Target, a uracil-DNA glycosylase-like domain from Legionellales: MSLSNDQVGVLQAMGIDVWRSNQSTESEYTSEINDSIYRVVHTRCEESGISWMWFLGDSEPTTAELKLLTKIIKAVKLQIIERQCMSLCELQDAQPHVFIALGVAAMQIFLEDSEDMHIGWRGQHDLANRLLVTHPLSDMLDQPVCKKIVWRDLQALQADTLAG
Starting binder, an 82-residue minibinder: EEEENKYKITVRVELEYIFDVFELSDEYNVEIDDRSPEYDDDGNDEDSDEIIEFIVDDDELVEELIEELSELSIKPEKIEEL

Folding the sequences together gives this model.
């Protein structure tokens, strides 16, 4: 049921703005919300102002994983700015100085058929000026030696960001 | 009494707790150094602990760090006045 033309005219004469839309069945528009939601932690170095994004993928991290990530972020002298859920488009538009992919599986959504990445991969990338692919948090909890590897990768990356 | 006393606290840290120890250095804003040789001893010791040195120039911070390390069940291997 819509307002009649007489009813619209009376409202407009009273100075009330009336607007109409092309009416259709609205149930057919609800199926377009299938975007994946990705979890990131946004951090910043207070000394340099450089932003680091820590990409966790599309799975919700456990409490133990979040505690570990917090310790890692503090160990490299970064401040947590925000925990965010982002779409793929938002991730590609964010363009941080540093992007840390915690696991090769987390990077799969960005990889084209011709791209190949592995633990320890480091370099320039479309997502960020500096990209590091390293172990997921679950690997570090399962195999503590992965923490040593991640620490050394982060130290090398931090030295590179201070130089450039 | 001079205010130039510095202390070096050497700890052996199991890999499970390495980021917990590094978090302490940030929390107390003290200098640390990772003295573990990458491949100096045998070069392939996968189960080796990390050797971390704290450089601290405040007597109260020394005691606070020792207490925090004790909560992690870590005993200093060496405490040196520099």

Uracil-DNA glycosylases remove uracil from DNA. The site studied here was formed by two helical stretches of the target and the loop after the first. It was rich in lysine (Lys71, Lys74, Lys77, Lys147 and Lys148), with nonpolar surface between the charges at Ile72, Ala75, Pro144, Val145 and Trp151. The starting binder met it mainly with its first helix. Binder Phe19 lay against target Ile72, Ala75, Lys147 and Trp151, and binder Phe22 against Ala75 and Trp151. Acidic binder residues paired with target lysines: Asp20 with Lys71, Glu23 with Lys74, Asp26 with Lys77 and, from a strand, Glu50 with Lys148. Binder Leu15 rested on Pro144, Val145 and Lys148, and Ile18 on Lys147. The structures and binding effects described below, however plausible, were computed and not measured.

Each variant was compared with the template, meaning the best design up to that point; at first this was the starting binder.

The first variant carried Glu16Met, in the loop before the binder's first helix. Glu16 touched the target only through its backbone, which hydrogen-bonded to Lys147. Relative to the template, the predicted affinity was neither raised nor lowered, and the template was kept. Met16 retained the backbone bond and added contact with target Pro144. The exchange was probably tolerated because the original side chain had no contact to lose.

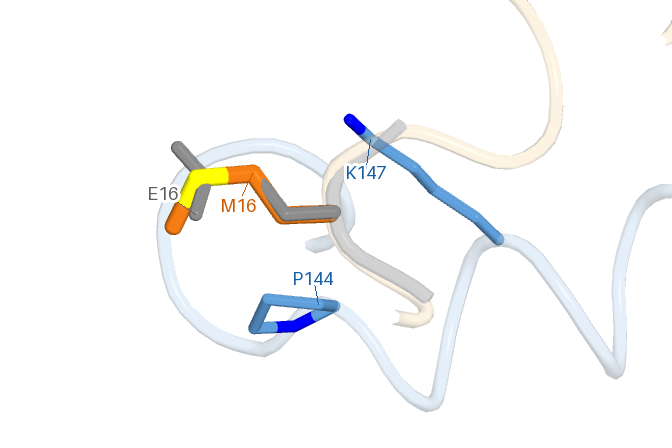
Binder Glu16Met near target Pro144 and Lys147, with the old side chain in gray, the new one in orange and the target's residues in blue. Only one of the repeated predictions is pictured each time, with dashes for its possible hydrogen bonds; some don't hold up in repeat predictions, and the text doesn't count them.

The next variant carried Phe19Met, in the middle of the helix face that covered target Ile72, Ala75, Lys147 and Trp151. Our calculations indicated that the mutation disfavored complex formation with the target, so Phe19 stayed. The model did not settle on a reliable placement for the variant. Methionine is nonpolar but lacks an aromatic ring, which may have left this surface less well covered.

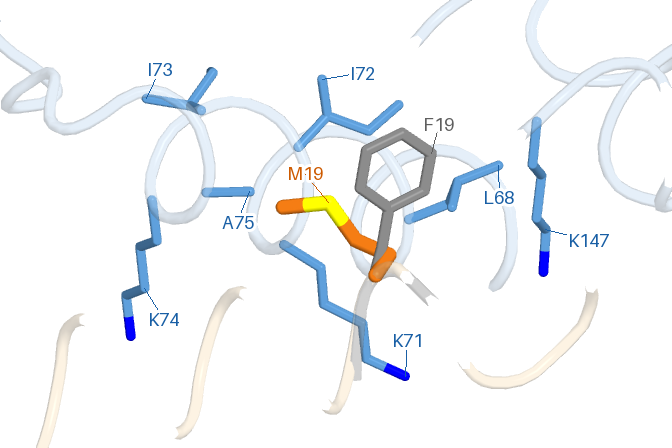
Binder Phe19Met, laid onto the earlier design's pose, with target Leu68, Lys71, Ile72, Ile73, Lys74, Ala75 and Lys147.

Two mutations were then combined, Glu23Asp on the first helix and Glu50Lys on a strand. In the template, Glu23 formed a salt bridge with target Lys74, and Glu50 formed one with target Lys148. As long as both mutations were included, the binder was predicted to underperform the template, which was retained. No trustworthy interface emerged. Glu50Lys set a positive charge toward a lysine and Glu23Asp shortened an acid; either could have contributed, and the pair does not show which mattered.

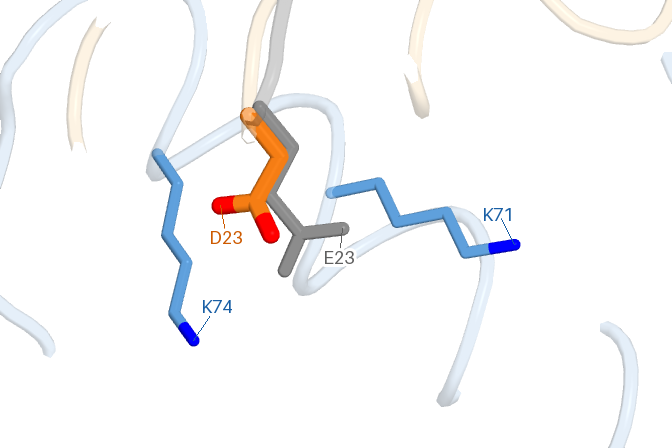
Binder Glu23Asp, laid onto the earlier design's pose, with target Lys71 and Lys74.

Position 19 was revisited with Phe19Ile, again replacing the ring that lay on target Ile72, Ala75, Lys147 and Trp151. The predicted effect on binding, judged against the template, was a reduction, and the mutation was dropped. The new side chain could not be placed with confidence. Isoleucine is nonpolar but smaller than phenylalanine and not aromatic, so it probably covered less of the patch.

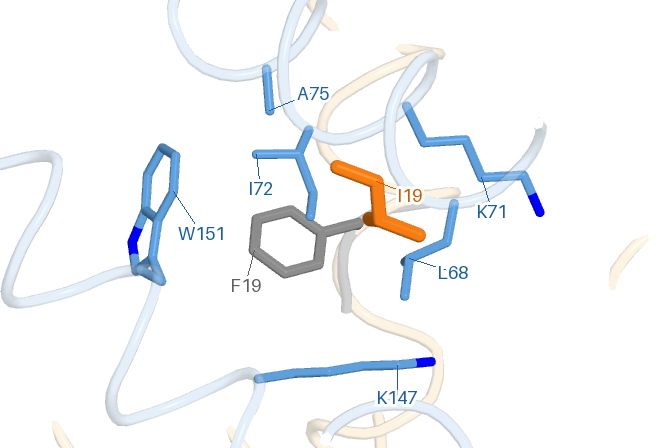
Binder Phe19Ile, laid onto the earlier design's pose, with target Leu68, Lys71, Ile72, Ala75, Lys147 and Trp151.

Consider Asp20Glu, one helix position further on, where Asp20 formed a salt bridge with target Lys71. Relative to the template, the predicted affinity of this variant was lowered, and Asp20 was kept. The contacts of Glu20 remained unresolved. Since the negative charge was preserved, the longer side chain may simply have fitted less well opposite Lys71.

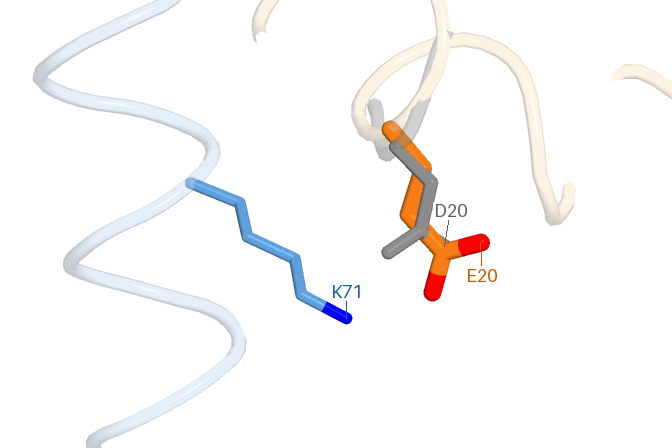
Binder Asp20Glu, laid onto the earlier design's pose, with target Lys71.

Another variant carried Phe19Gln, placing an amide where the phenylalanine had met target Ile72, Ala75, Lys147 and Trp151. Our calculations indicated that this mutation disfavored complex formation, and the template was unchanged. The model offered no dependable set of contacts for Gln19. A polar side chain was likely a poor substitute for an aromatic one against the nonpolar parts of this surface.

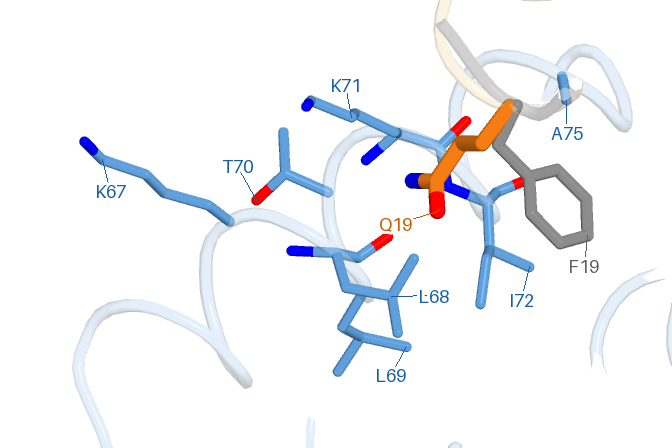
Binder Phe19Gln, laid onto the earlier design's pose, with target Lys67, Leu68, Leu69, Thr70, Lys71, Ile72 and Ala75.

Phe19His followed at the same position, facing the same four target residues. As long as this mutation was included, the binder was expected to underperform the template, and Phe19 again stayed. The predicted pose was too uncertain to read contacts from. Histidine keeps an aromatic ring, but a smaller and more polar one, so aromaticity alone was apparently not enough.

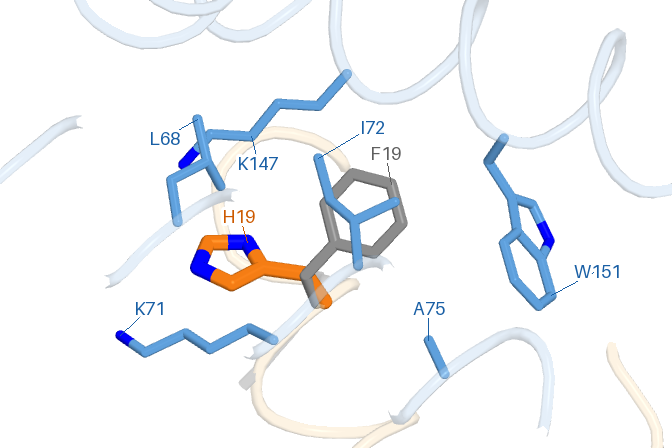
Binder Phe19His, laid onto the earlier design's pose, with target Leu68, Lys71, Ile72, Ala75, Lys147 and Trp151.

The next variant paired Glu16Leu with Ser48Glu, both in loops. Glu16 made its backbone hydrogen bond to target Lys147, whereas Ser48 had no steady contact with the target. The predicted effect of the pair on binding, judged against the template, was a reduction, and neither mutation was carried forward. Neither new residue had a reliable placement. The contacts did not explain the result, and the two contributions cannot be separated.

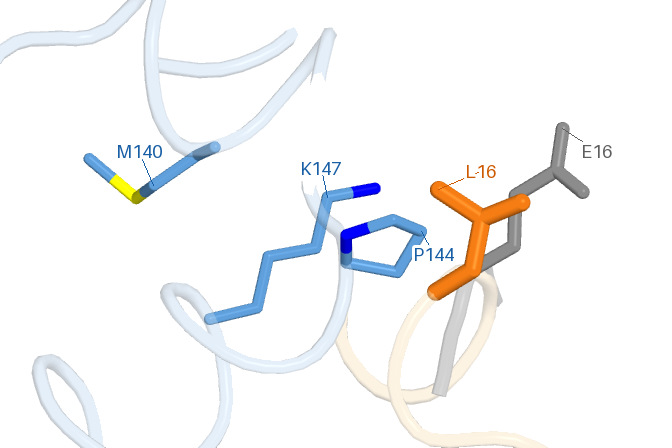
Binder Glu16Leu, laid onto the earlier design's pose, with target Met140, Pro144 and Lys147.

Consider Phe19Ile once more, now joined by Glu46Asp, a loop mutation at a residue without steady target contact. Phe19 still covered target Ile72, Ala75, Lys147 and Trp151. Relative to the template, the predicted affinity was lowered, and both mutations were set aside. Again the variant had no well-defined interface. The result agreed with that of Phe19Ile alone, so the smaller, non-aromatic side chain probably accounted for at least part of it.

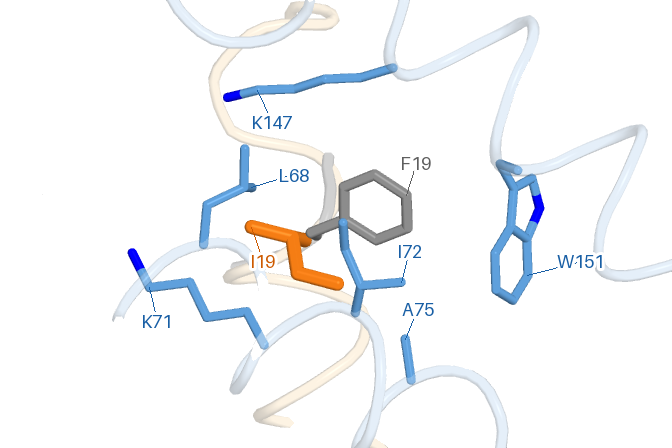
Binder Phe19Ile, laid onto the earlier design's pose, with target Leu68, Lys71, Ile72, Ala75, Lys147 and Trp151.

Attention then moved to a strand with Asp34Thr. Asp34 made only marginal contact with target Trp151. Our calculations indicated that the mutation favored complex formation with the target, and Asp34Thr became part of the template. Thr34 lay against Trp151 and hydrogen-bonded to it. Elsewhere, binder Phe19 gained contact with target Leu68, Ser36 gained a hydrogen bond to Arg152, and Glu23 shifted its packing from Lys74 to Lys71. A small, uncharged side chain with a hydroxyl and a methyl group probably suited the tryptophan better than a carboxylate.

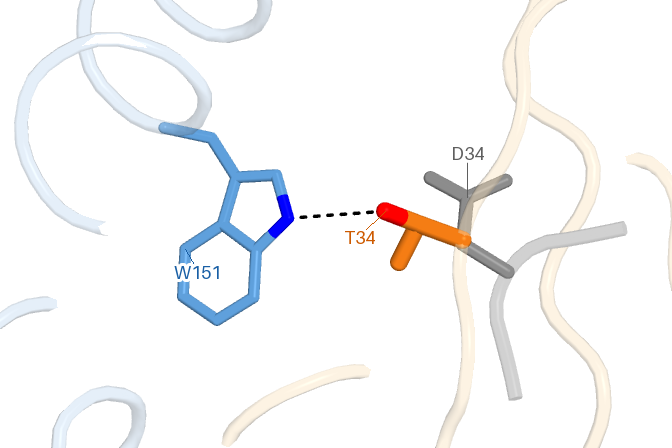
Binder Asp34Thr with target Trp151.

With Thr34 in place, Asp20Tyr was tried at the helix position whose aspartate formed the salt bridge with target Lys71. As long as this mutation was included, the binder was predicted to underperform the template by a wide margin, and Asp20 was kept. No confident arrangement was found for Tyr20. The bulky, uncharged side chain could not replace the lost negative charge opposite the lysine, which likely contributed.

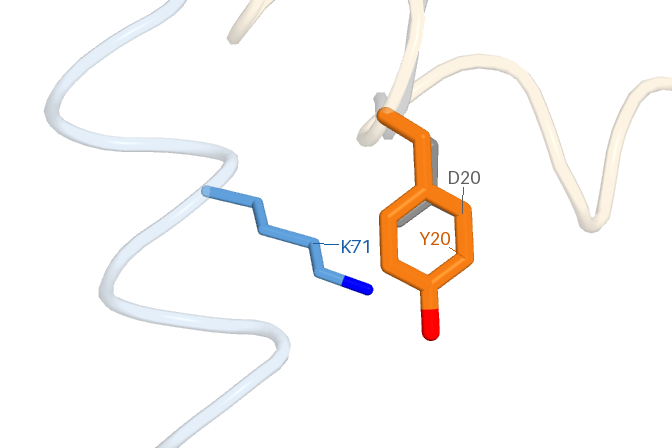
Binder Asp20Tyr, laid onto the earlier design's pose, with target Lys71.

Ser36Gly altered a loop residue that hydrogen-bonded to target Arg152 in the template. The predicted effect on binding, judged against the template, was neutral, and Ser36 was retained. Gly36 lost the hydrogen bond and came only marginally close to Arg152. That single bond therefore seemed to contribute little in this context.

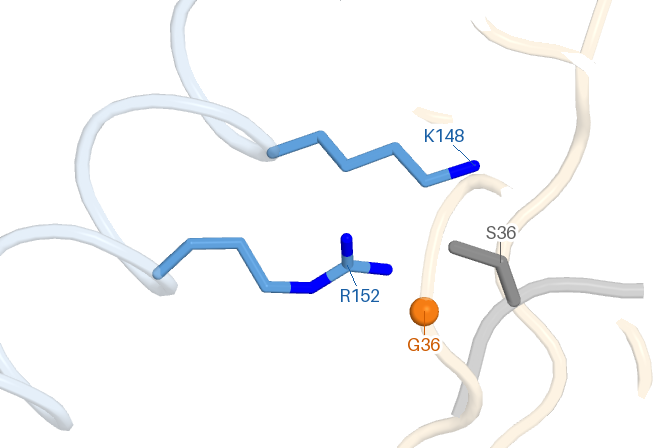
Binder Ser36Gly with target Lys148 and Arg152.

Consider Asp26Arg, near the end of the binder's first helix, where Asp26 lay against target Lys74 in the current template. Relative to that template, the predicted affinity was raised, and Asp26Arg was carried forward with Asp34Thr. Arg26 contacted target Ala75 and Lys77, and its side chain hydrogen-bonded to the backbone of Ala75. It also brought a like charge close to Lys77. The longer side chain's added contacts may have outweighed that repulsion.

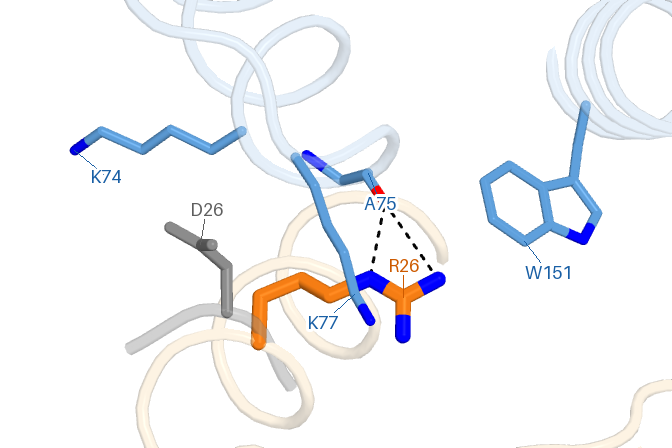
Binder Asp26Arg with target Lys74, Ala75, Lys77 and Trp151.

The following variant combined Glu16Ser with Phe22Tyr. Glu16 touched target Pro144 and kept its backbone hydrogen bond to Lys147, while Phe22 lay against target Ala75 and Trp151. Our calculations indicated that the pair strongly disfavored complex formation, and neither mutation was retained. Yet Ser16 and Tyr22 showed the same contacts as the residues they replaced. The contacts thus gave no explanation, and the loss cannot be assigned to either mutation.

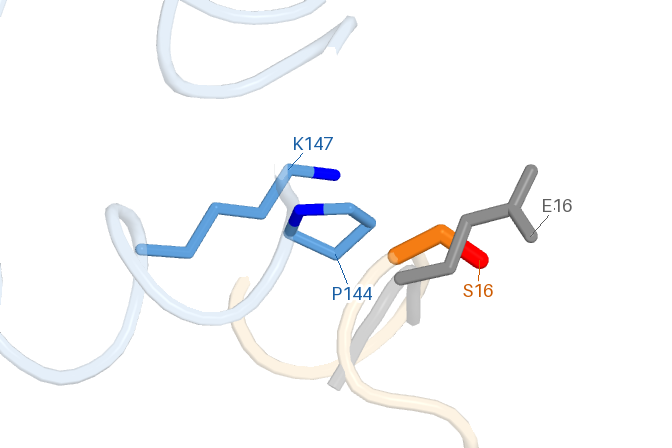
Binder Glu16Ser with target Pro144 and Lys147.

Glu23Asp was next examined alone. In the template, Glu23 touched target Lys74 and formed a salt bridge with it. As long as this mutation was included, the binder was predicted to fall far behind the template, and Glu23 stayed. Asp23 had no steady target contact, the modelled pose shifted, and Arg26 lost its hydrogen bond to the backbone of target Ala75. The shorter acid probably could not maintain the pairing with Lys74.

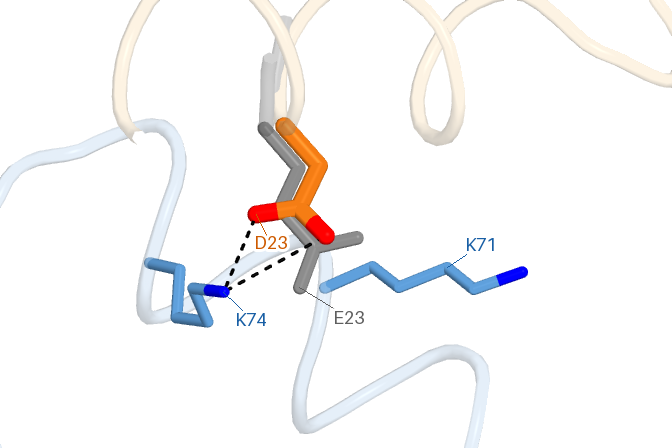
Binder Glu23Asp with target Lys71 and Lys74.

Asp49Ala changed a strand residue that came only marginally near target Lys148. The predicted effect on binding, judged against the template, was an improvement, and Asp49Ala joined Asp34Thr and Asp26Arg. Ala49 was no closer to Lys148 than Asp49 had been. The direct contacts did not account for the gain, especially as an acid near a lysine would ordinarily be expected to help.

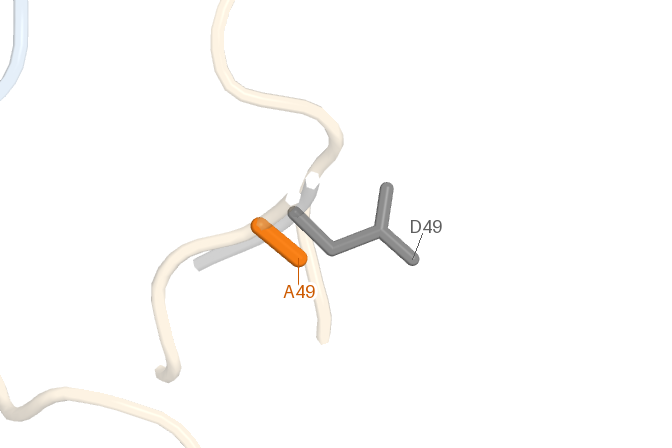
Binder Asp49Ala, with no target residue close enough to be drawn.

Consider Phe22Leu together with Arg26Lys, both on the first helix. Phe22 covered target Ala75 and Trp151, while Arg26 touched Lys74, Ala75 and Lys77 and hydrogen-bonded to the backbone of Ala75. Relative to the template, the predicted affinity was raised, and both mutations were carried forward. Leu22 kept both of its predecessor's contacts, and Lys26 lay against Lys74 and Lys77. The backbones of binder Val30 and Ala49 gained hydrogen bonds to target Lys77 and Lys148, respectively, although Glu23 lost its salt bridge with Lys74. The new backbone bonds may have helped, but the two mutations' shares remain unknown.

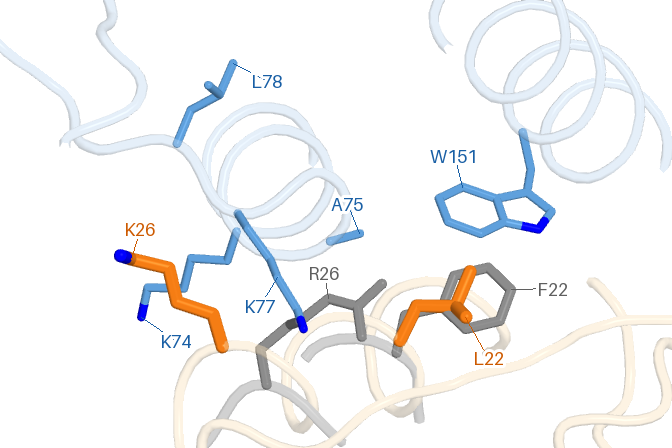
Binder Phe22Leu and Arg26Lys with target Lys74, Ala75, Lys77, Leu78 and Trp151.

The last variant joined Glu23Ser to Ser25Val on the same helix. Glu23 lay against target Lys71 and Lys74, and Ser25 made only slight contact with Lys74, Ala75 and Lys77. Our calculations indicated that the pair strongly disfavored complex formation, and the template stood. Ser23 still touched both lysines, but Val25 had no steady contact. Phe19 gained contact with target Val150, while Val30 lost its bond to Lys77, and Ile32 and Thr34 lost contacts with Trp151. Removing the negative charge facing two lysines may have contributed, though the mutations were not separated.

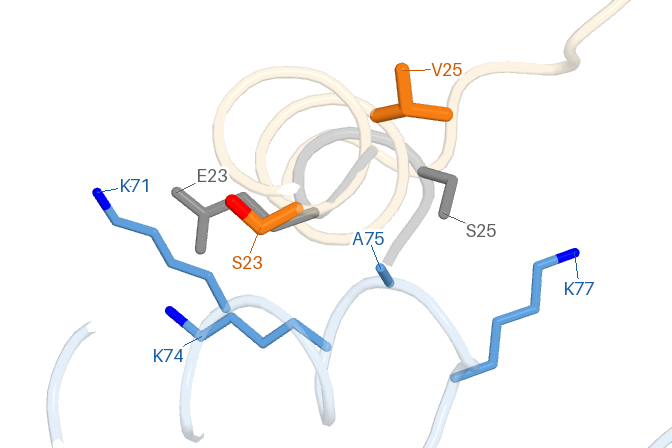
Binder Glu23Ser and Ser25Val with target Lys71, Lys74, Ala75 and Lys77.

The best design overall was therefore the one with Phe22Leu, Asp26Lys, Asp34Thr and Asp49Ala relative to the starting binder. It was predicted to bind far better than that binder, with a confidently modelled interface.

Final binder: EEEENKYKITVRVELEYIFDVLELSKEYNVEIDTRSPEYDDDGNDEDSAEIIEFIVDDDELVEELIEELSELSIKPEKIEEL

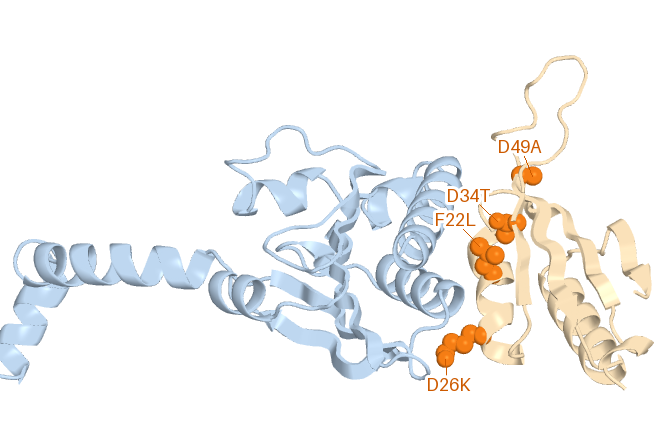
The whole final complex, with the target in pale blue, the binder in pale orange and the side chains that differ from the starting binder as orange spheres.

Taken together, the predictions favored a binder helix that combined a nonpolar center with well-placed acids. Position 19 carried much of the interface: phenylalanine outperformed methionine, isoleucine, glutamine and histidine against target Leu68, Ile72, Ala75, Lys147 and Trp151. A large, nonpolar aromatic side chain was favored there, and smaller or more polar ones were best avoided. At position 22, leucine was compatible with the contacts to Ala75 and Trp151, but its own benefit was not isolated, nor was the cost of tyrosine.

Acid length mattered as well as charge. Aspartate was favored at position 20, opposite target Lys71, over both glutamate and tyrosine. Glutamate was favored at position 23, near Lys71 and Lys74; aspartate alone was much worse there, and serine was tested only alongside another mutation. Glutamate at position 50 remained a sensible partner for Lys148, although its replacement by lysine was never tested alone.

More negative charge was not always better, even on this lysine-rich surface. At position 26, arginine improved on aspartate, and lysine was later accepted together with Phe22Leu, which suggests that a long side chain was useful there despite its like charge. Threonine was favored over aspartate at position 34, beside Trp151, and alanine over aspartate at position 49, for reasons the contacts left open. Positions 16 and 36 appeared more permissive, since Glu16Met and Ser36Gly were each neutral, but the losses in the combinations that included Glu16Leu or Glu16Ser call for caution at position 16.